# Fitting a minibinder to a PIN domain nuclease

A surface that mixes hydrocarbon with charge poses a difficult problem: a binder must cover the nonpolar side chains without stranding the charged ones away from water. The site on this PIN domain nuclease from a Verrucomicrobiales bacterium was such a surface, largely helical, with leucine, isoleucine and alanine lying among acidic and basic residues. Nothing was measured, and all structures and outcomes here were computed.

Target sequence: MIGNLCANVKLVASVFFDTNILVYSVDEADPQKREIALSLIAKHAIAKDAAISAQVLQEFYAASTRRLGINPIEARQLVKDFQMFELVQVTPGIIDEAIDRSILDQISFWDGLILSAAKLSRCEKLYSEDMSHGQVINGVMIYDPFL

Starting binder, 94 residues: DIAAWFRGMSPEAREAFQVYIFLTRLQYRFFSREDRAEVRRLLEQFFAALEAALESGDLSDEHYPEADDLRQRLADLLDTIDAADEDDDDDDDD

Modelled complex:
């Protein structure tokens, strides 16, 4: 009698990682933020509730090779490793939404792309150091885990 | 019995091992040479056990793909660690 309620409730991705989370996880110059980033990545890899976008992977490759000096072949392997998370493609719809966010909420177009990808994957929380902690933009809460 | 070990692996244990492999791949470049050698030795033991199970013919069709995926992930990680050790050896020769 009580056994046929919500038999197939799915858990969806609940958190989205901005690029700086991934970059800190391999950053030898900042061990404290590296440990925080690694802890978050481990937690959400186990829970299978995290997403990233193709833009995050592009930005990670650029930052890891140019700023961190990681060998490009090694950076490619890291890009492949991070694809264990749900991967959101950057579509024309995400671009249109990012344009709206840049106009309406006065954030950069590039930040708008990240937020739009987080919303498309139905994430309620975006982990990022570079956006205002505690803000809710278009239903996505921005959380800085390094504070 | 290696096949029994694989049949008894819970989904949670399999996930934990996959996350361990993933986190090792992120962190190995920050391990000392000695710590990499210890991790490598443990992974080789597990890799050998997986290969034995895959070659035994005792795994069901249901379990074979999971064991093969783990074997492939371990092989790739071991190759990555070996490449890092070769780079260190080359630097020491200079």
């Amino acid at each position: 009698m009580i056994g046929n309620l919500c038999a197939n409730v799915k858990l969806v991705a609940s958190v989205f990682f901005d690029t700086n989370i991934l970059v800190y996880s391999v950053d030898e110059a900042d061990p404290q933020k590296r440990e925080i980033a690694l802890s978050l990545i481990a937690k959400h890899a186990i829970a299978k509730d995290a997403a990233i976008s193709a833009q995050v992977l592009q930005e990670f490759y650029a930052a890891s090779t140019r700023r961190l000096g990681i060998n490009p072949i090694e950076a490619r392997q890291l890009v492949k490793d991070f694809q264990m998370f749900e991967l959101v493609q950057v579509t024309p719809g995400i671009i249109d939404e990012a344009i709206d966010r840049s106009i309406l909420d006065q954030i950069s177009f590039w930040d708008g792309l990240i937020l739009s990808a987080a919303k498309l994957s139905r994430c309620e929380k975006l982990y990022s150091e570079d956006m205002s902690h505690g803000q809710v933009i278009n239903g996505v809460m921005i959380y800085d885990p390094f504070l | 019995d290696i096949a029994a070990w694989f049949r008894g692996m819970s989904p949670e244990a399999r996930e934990a091992f996959q996350v361990y492999i993933f986190l090792t791949r992120l962190q190995y470049r920050f391990f000392s040479r000695e710590d990499r050698a210890e991790v490598r030795r443990l992974l080789e033991q597990f890799f050998a056990a997986l290969e034995a199970a895959l070659e035994s013919g005792d795994l069901s069709d249901e379990h074979y793909p999971e064991a093969d995926d783990l074997r492939q992930r371990l092989a790739d990680l071991l190759d990555t660690i070996d490449a890092a050790d070769e780079d260190d050896d080359d630097d020491d020769d200079d």

The binder met the site chiefly through its second helix. Each trial made one or more replacements in the working design, the best binder so far, and was judged against it.

## Trial 1: V19I, F22S and R25T

Predicted affinity after V19I, F22S and R25T stood below that of the working design. The binder's Val19 had rested on target Ala45, Phe22 on Ile41, Asp81, Phe82, Met84 and Phe85, and Arg25 had formed a salt bridge with Asp81. The variant could not be placed reliably on the target. Trading a large ring for serine may have emptied a hydrophobic contact, but no replacement was tested alone. All three were discarded.

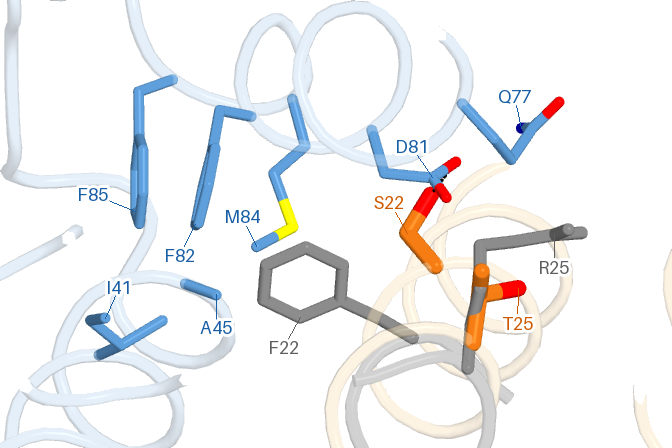
F22S and R25T near target Ile41, Asp81, Phe82 and Met84, with old side chains gray, new ones orange and target residues blue. Each close-up shows one of several predicted models, with close polar atoms joined by dashes; the discussion ignores those that don't recur across predictions.

## Trial 2: L23I

L23I was judged a probable gain in predicted affinity. Both side chains, on the binder's second helix, lay against target Ala42, so the contacts did not explain the difference. Isoleucine branches closer to the backbone and perhaps fitted the small alanine more snugly. Ile23 was kept.

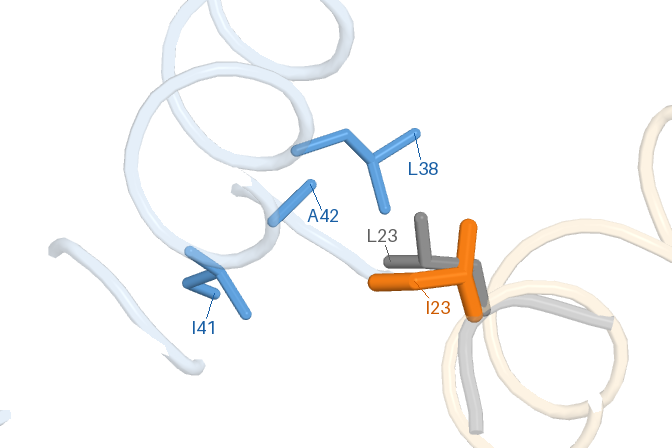
L23I beside target Leu38, Ile41 and Ala42.

## Trial 3: E15Y

Once E15Y was introduced, the modelled interaction strengthened. Early in the second helix, the binder's Glu15 had formed a salt bridge with target Lys48. Tyrosine gave up that pairing but still lay against the lysine, reached Ala45 and Met84, and hydrogen-bonded to the Ala45 backbone. Exposed salt bridges often contribute little because water competes for both charges, so the new contacts plausibly outweighed the loss. Tyr15 entered the working design.

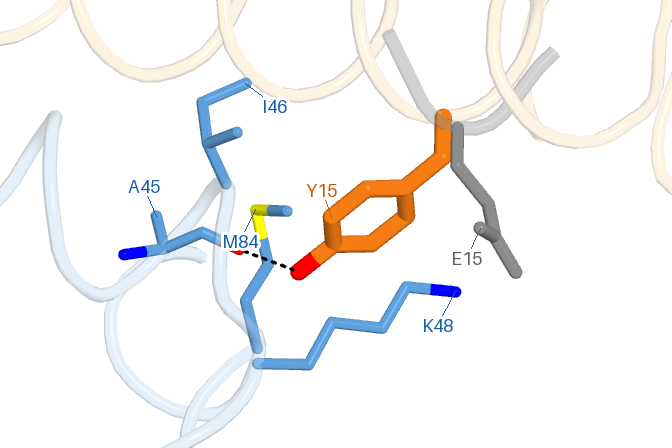
E15Y with target Ala45, Ile46, Lys48 and Met84.

## Trial 4: R29K, F30L and R36K

For the variant carrying R29K, F30L and R36K, computed affinity fell. Binder position 29 switched its salt bridge from target Glu74 to Glu28. The binder's Phe30 had covered target Val26, Glu28 and Arg34, whereas leucine reached only Arg34. Position 36, in the third helix, made no lasting contact in either form. Reduced coverage at position 30 was a plausible cause, uncompensated by a new hydrogen bond from the binder's Leu26 backbone to Arg34. The set was dropped.

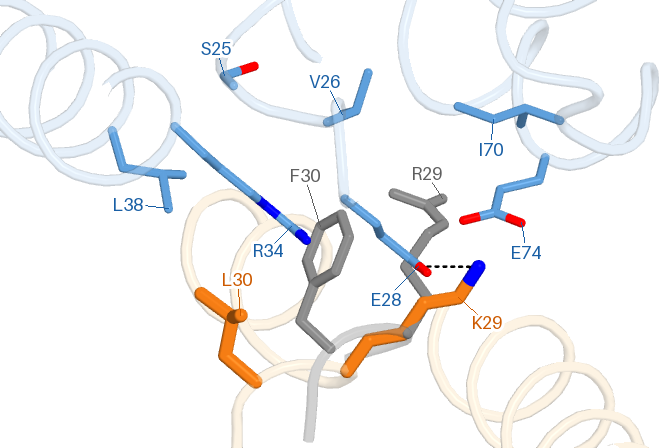
F30L and R29K near target Val26, Glu28, Arg34 and Glu74.

## Trial 5: R29K

Predicted affinity after R29K alone stood about level with that of the working design. Lysine preserved arginine's salt bridge to target Glu74, and the binder's Phe22 additionally touched target Ala45. Either cation apparently served, which pointed to F30L, R36K or the combination as the source of the previous loss. Arg29 stayed.

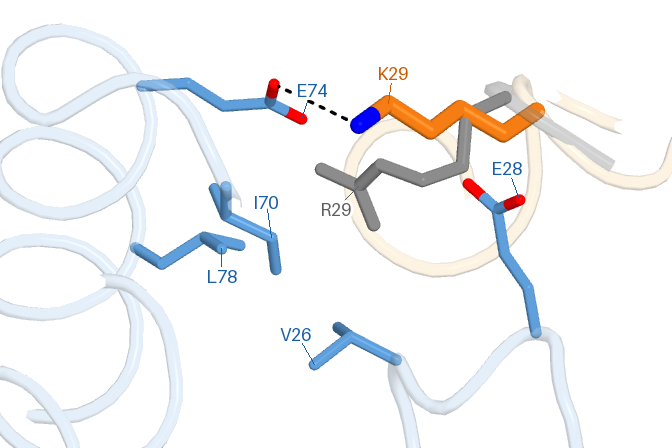
R29K with target Val26, Glu28, Ile70, Glu74 and Leu78.

## Trial 6: D69A

D69A probably made no real difference to predicted binding. Neither aspartate nor alanine at this position in the binder's fourth helix held a steady contact with the target, so the charge presumably had little to contribute. Asp69 was retained.

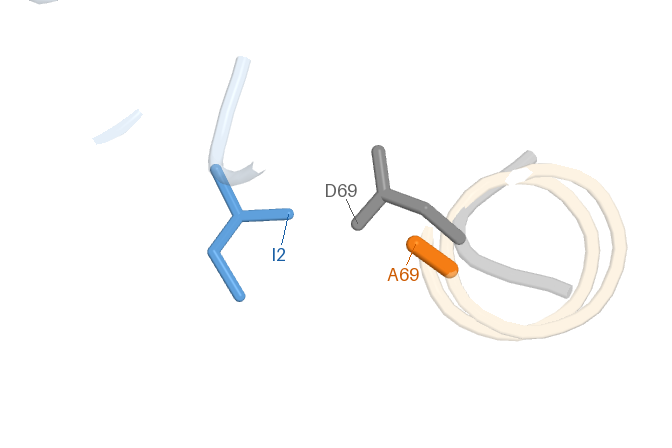
D69A with target Ile2.

## Trial 7: Q18F and D87Q

Once Q18F and D87Q were introduced, the modelled interaction weakened sharply. The binder's Gln18 had only grazed target Met84, and Asp87, in the fourth helix, had lacked a stable partner. The variant had no dependable binding geometry. A bulky ring at position 18 might have crowded the interface, although the slight original contacts could not establish a cause. Neither replacement was kept.

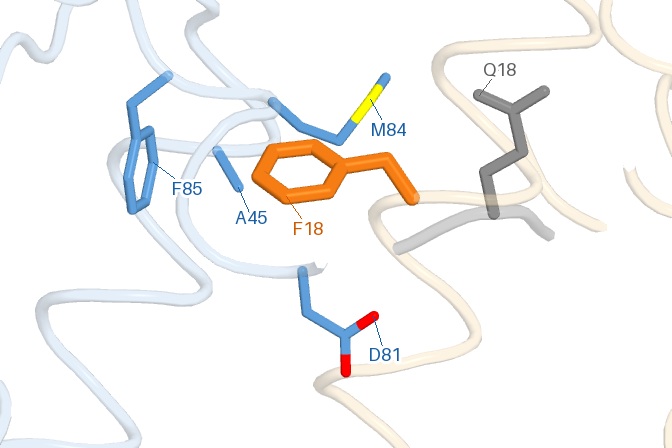
Q18F near target Ala45, Asp81, Met84 and Phe85.

## Trial 8: Y15N

For the Y15N variant, computed affinity stayed about level. Asparagine lost the binder's contacts with target Ala45 and Met84, but still touched Lys48 and hydrogen-bonded to the backbone of Ile46 instead of Ala45. Elsewhere, the binder's Arg25 settled against target Asp81.

This refined the reading of trial 3, since the ring appeared dispensable. Tyrosine and asparagine are both neutral and can donate a hydrogen bond to a backbone carbonyl, which charged glutamate cannot. Tyr15 remained.

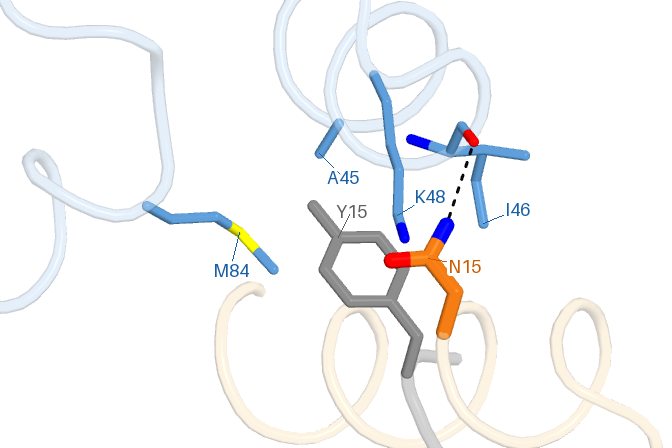
Y15N with target Ala45, Ile46, Lys48 and Met84.

## Trial 9: R73K

Predicted affinity after R73K was roughly equal to that of the working design. From the binder's fourth helix, Arg73 had formed a salt bridge with target Asp81. Lysine found no steady partner, while the binder's Phe22 picked up target Ala45. The bridge therefore seemed to be worth little, or its loss was offset. Lysine was not adopted.

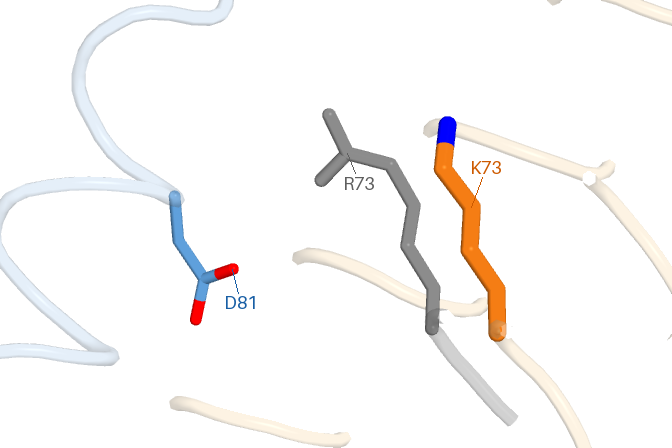
R73K with target Asp81.

## Trial 10: Q18I, L26K and Q27E

The prediction for Q18I, L26K and Q27E was a probable large loss in affinity. The binder's Leu26 had lain against target Leu38 and Phe82, Gln27 against Leu38, and Gln18 lightly against Met84. No reliable complex emerged for the variant. Burying charges against hydrocarbon strips them of water without compensation, making L26K and Q27E reasonable suspects, though Q18I could also have contributed. The working design was unchanged.

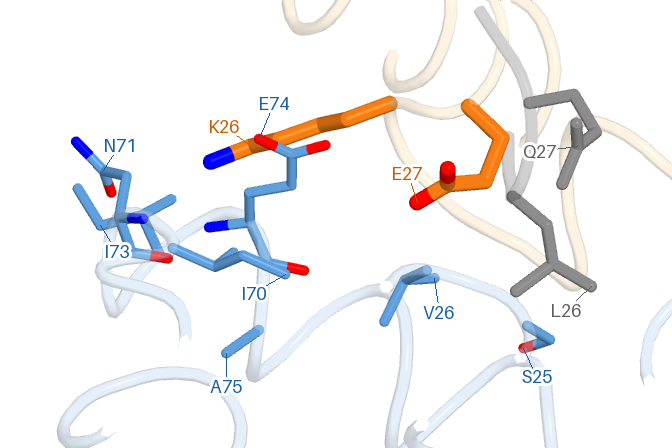
L26K and Q27E, with the variant laid onto the earlier design's pose, near target Ser25, Val26, Ile70 and Glu74.

## Trial 11: F30E

Once F30E was introduced, the computed interaction weakened. Glutamate formed a salt bridge with target Arg34 but gave up the ring's packing across Val26, Glu28 and Arg34. The binder's Tyr28 also lost its hydrogen bond to target Glu74. Together with the leucine in trial 4, this suggested that position 30 needed broad coverage more than a complementary charge. Phe30 was preserved.

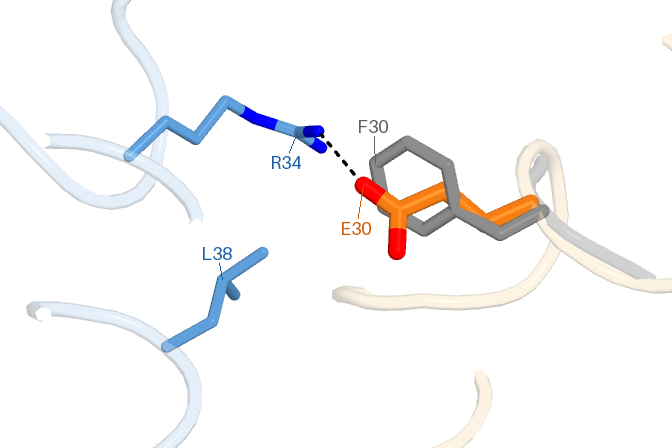
F30E, with the old binder laid onto the new pose, beside target Arg34 and Leu38.

## Trial 12: P11S, S60D and R73Y

For the variant with P11S, S60D and R73Y, predicted affinity rose. Binder positions 11, in the second helix, and 60, in a loop, had no lasting target contact before or after. Tyr73 exchanged arginine's salt bridge for a hydrogen bond to target Asp81 and packed against both Asp81 and Gln77.

The surroundings shifted too. The binder's Arg25 moved its salt bridge from target Asp81 to Glu74, Phe22 left target Ile41 and Phe85, and the binder's Asp76 came close to the like-charged Glu74. Tyrosine's combination of packing and hydrogen bonding offered a plausible explanation, but its effect was not isolated. All three replacements were carried forward.

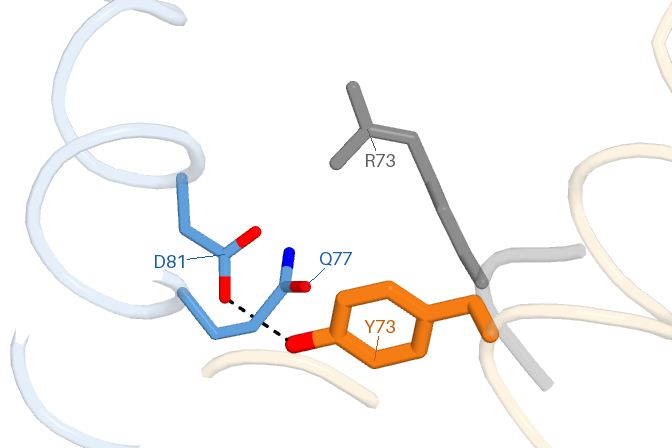
R73Y with target Gln77 and Asp81.

## Trial 13: R25F and H63R

Predicted affinity after R25F and H63R stood above that of the working design. The binder's Phe25 kept arginine's packing on target Gln77 and Leu78 without the bridge to Glu74, while loop position 63 still had no steady partner.

The binder's Phe22 regained target Ile41, and its Gln27 and Arg29 hydrogen-bonded to the backbones of target Ser25 and Val26, respectively. The repulsive approach of binder Asp76 to Glu74 disappeared, although Tyr73 lost touch with Gln77. A rigid ring may have seated the helix better, but H63R could not be excluded as a contributor. Both were kept.

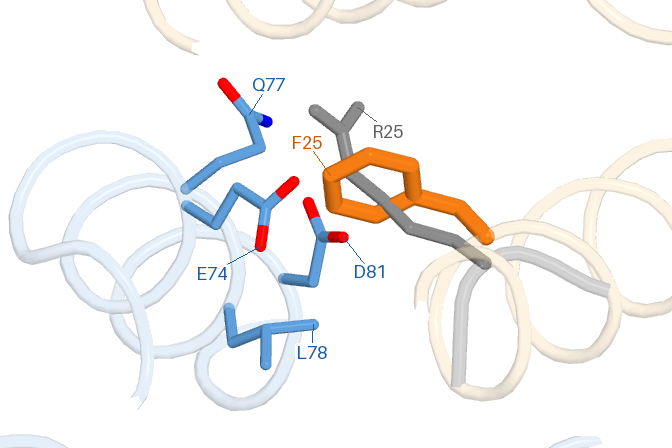
R25F with target Glu74, Gln77, Leu78 and Asp81.

## Trial 14: F25L, L77K and A84Y

F25L, L77K and A84Y were judged likely to bring a large loss in predicted affinity. The binder's Leu25 failed to hold the ring's contacts with target Gln77 and Leu78. In the fourth helix, Lys77 traded leucine's packing on target Gln77 for a salt bridge with Asp81, and Tyr84 touched Glu74 as alanine had.

The binder's Leu26 also lost target Val26 and Leu78, and Gln27 lost its bond to the Ser25 backbone. New contacts from binder Ile23 to Ile41 and from Arg29 to Glu74 apparently could not compensate. Loosened packing around Leu78 was a likely cause, attributable to no single replacement. The variant was set aside.

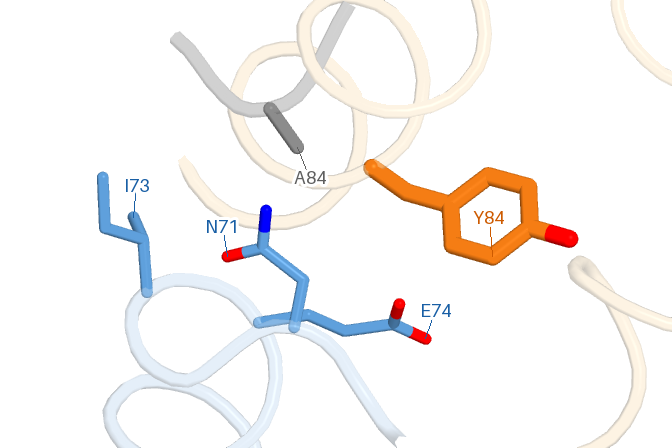
A84Y near target Asn71, Ile73 and Glu74.

## Trial 15: Q72E

Once Q72E was introduced, the modelled interaction persisted essentially unaltered. This position in the binder's fourth helix made no stable target contact as either amide or acid, so the added charge probably remained in water. Gln72 stayed.

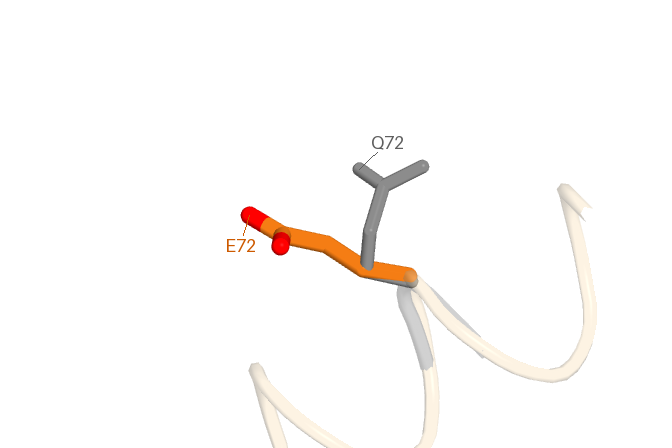
Q72E, with no target residue close enough to be drawn.

## The final design

The best design came from trial 13 and carried P11S, E15Y, L23I, R25F, S60D, H63R and R73Y. It was predicted to bind far better than the starting binder, with a confidently modelled interface.

Final sequence: DIAAWFRGMSSEARYAFQVYIFITFLQYRFFSREDRAEVRRLLEQFFAALEAALESGDLDDERYPEADDLRQYLADLLDTIDAADEDDDDDDDD

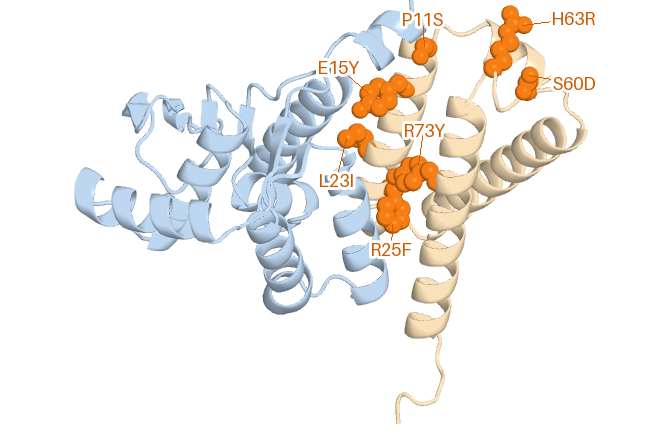
The final complex, with the target pale blue, the binder pale orange and side chains that differ from the start as orange spheres.

## What the target wants from a binder

The predictions favored a nonpolar face on the binder's second helix: Val19 against target Ala45 and Ile46, Phe22 against Ile41, Phe82 and Met84, Ile23 against Ala42, Phe25 against Gln77 and Leu78, and Leu26 against Val26, Leu38, Ile41 and Leu78. Phe30 extended that face over the target's Val26 to Glu28 loop and Arg34. Of these, only positions 23 and 30 were tested singly.

Around this face, the favored binder offered hydrogen bonds to the target backbone, from a neutral tyrosine or asparagine at position 15 and from Gln27 and Arg29, although lysine had served at 29 in an earlier design. The fourth helix added Tyr73 against target Asp81, Leu77 against Gln77, and further contacts from Thr80, Ala83, Ala84 and Asp87 along the target's Asn71 to Gln77 stretch.

The predictions argued against trading packing for a salt bridge, most clearly at binder position 30. More tentatively, because the replacements came in groups, they disfavored shrinking the rings at 22, 25 and 30, placing charges at 26, 27 or 77, and putting bulky hydrophobic side chains at 18.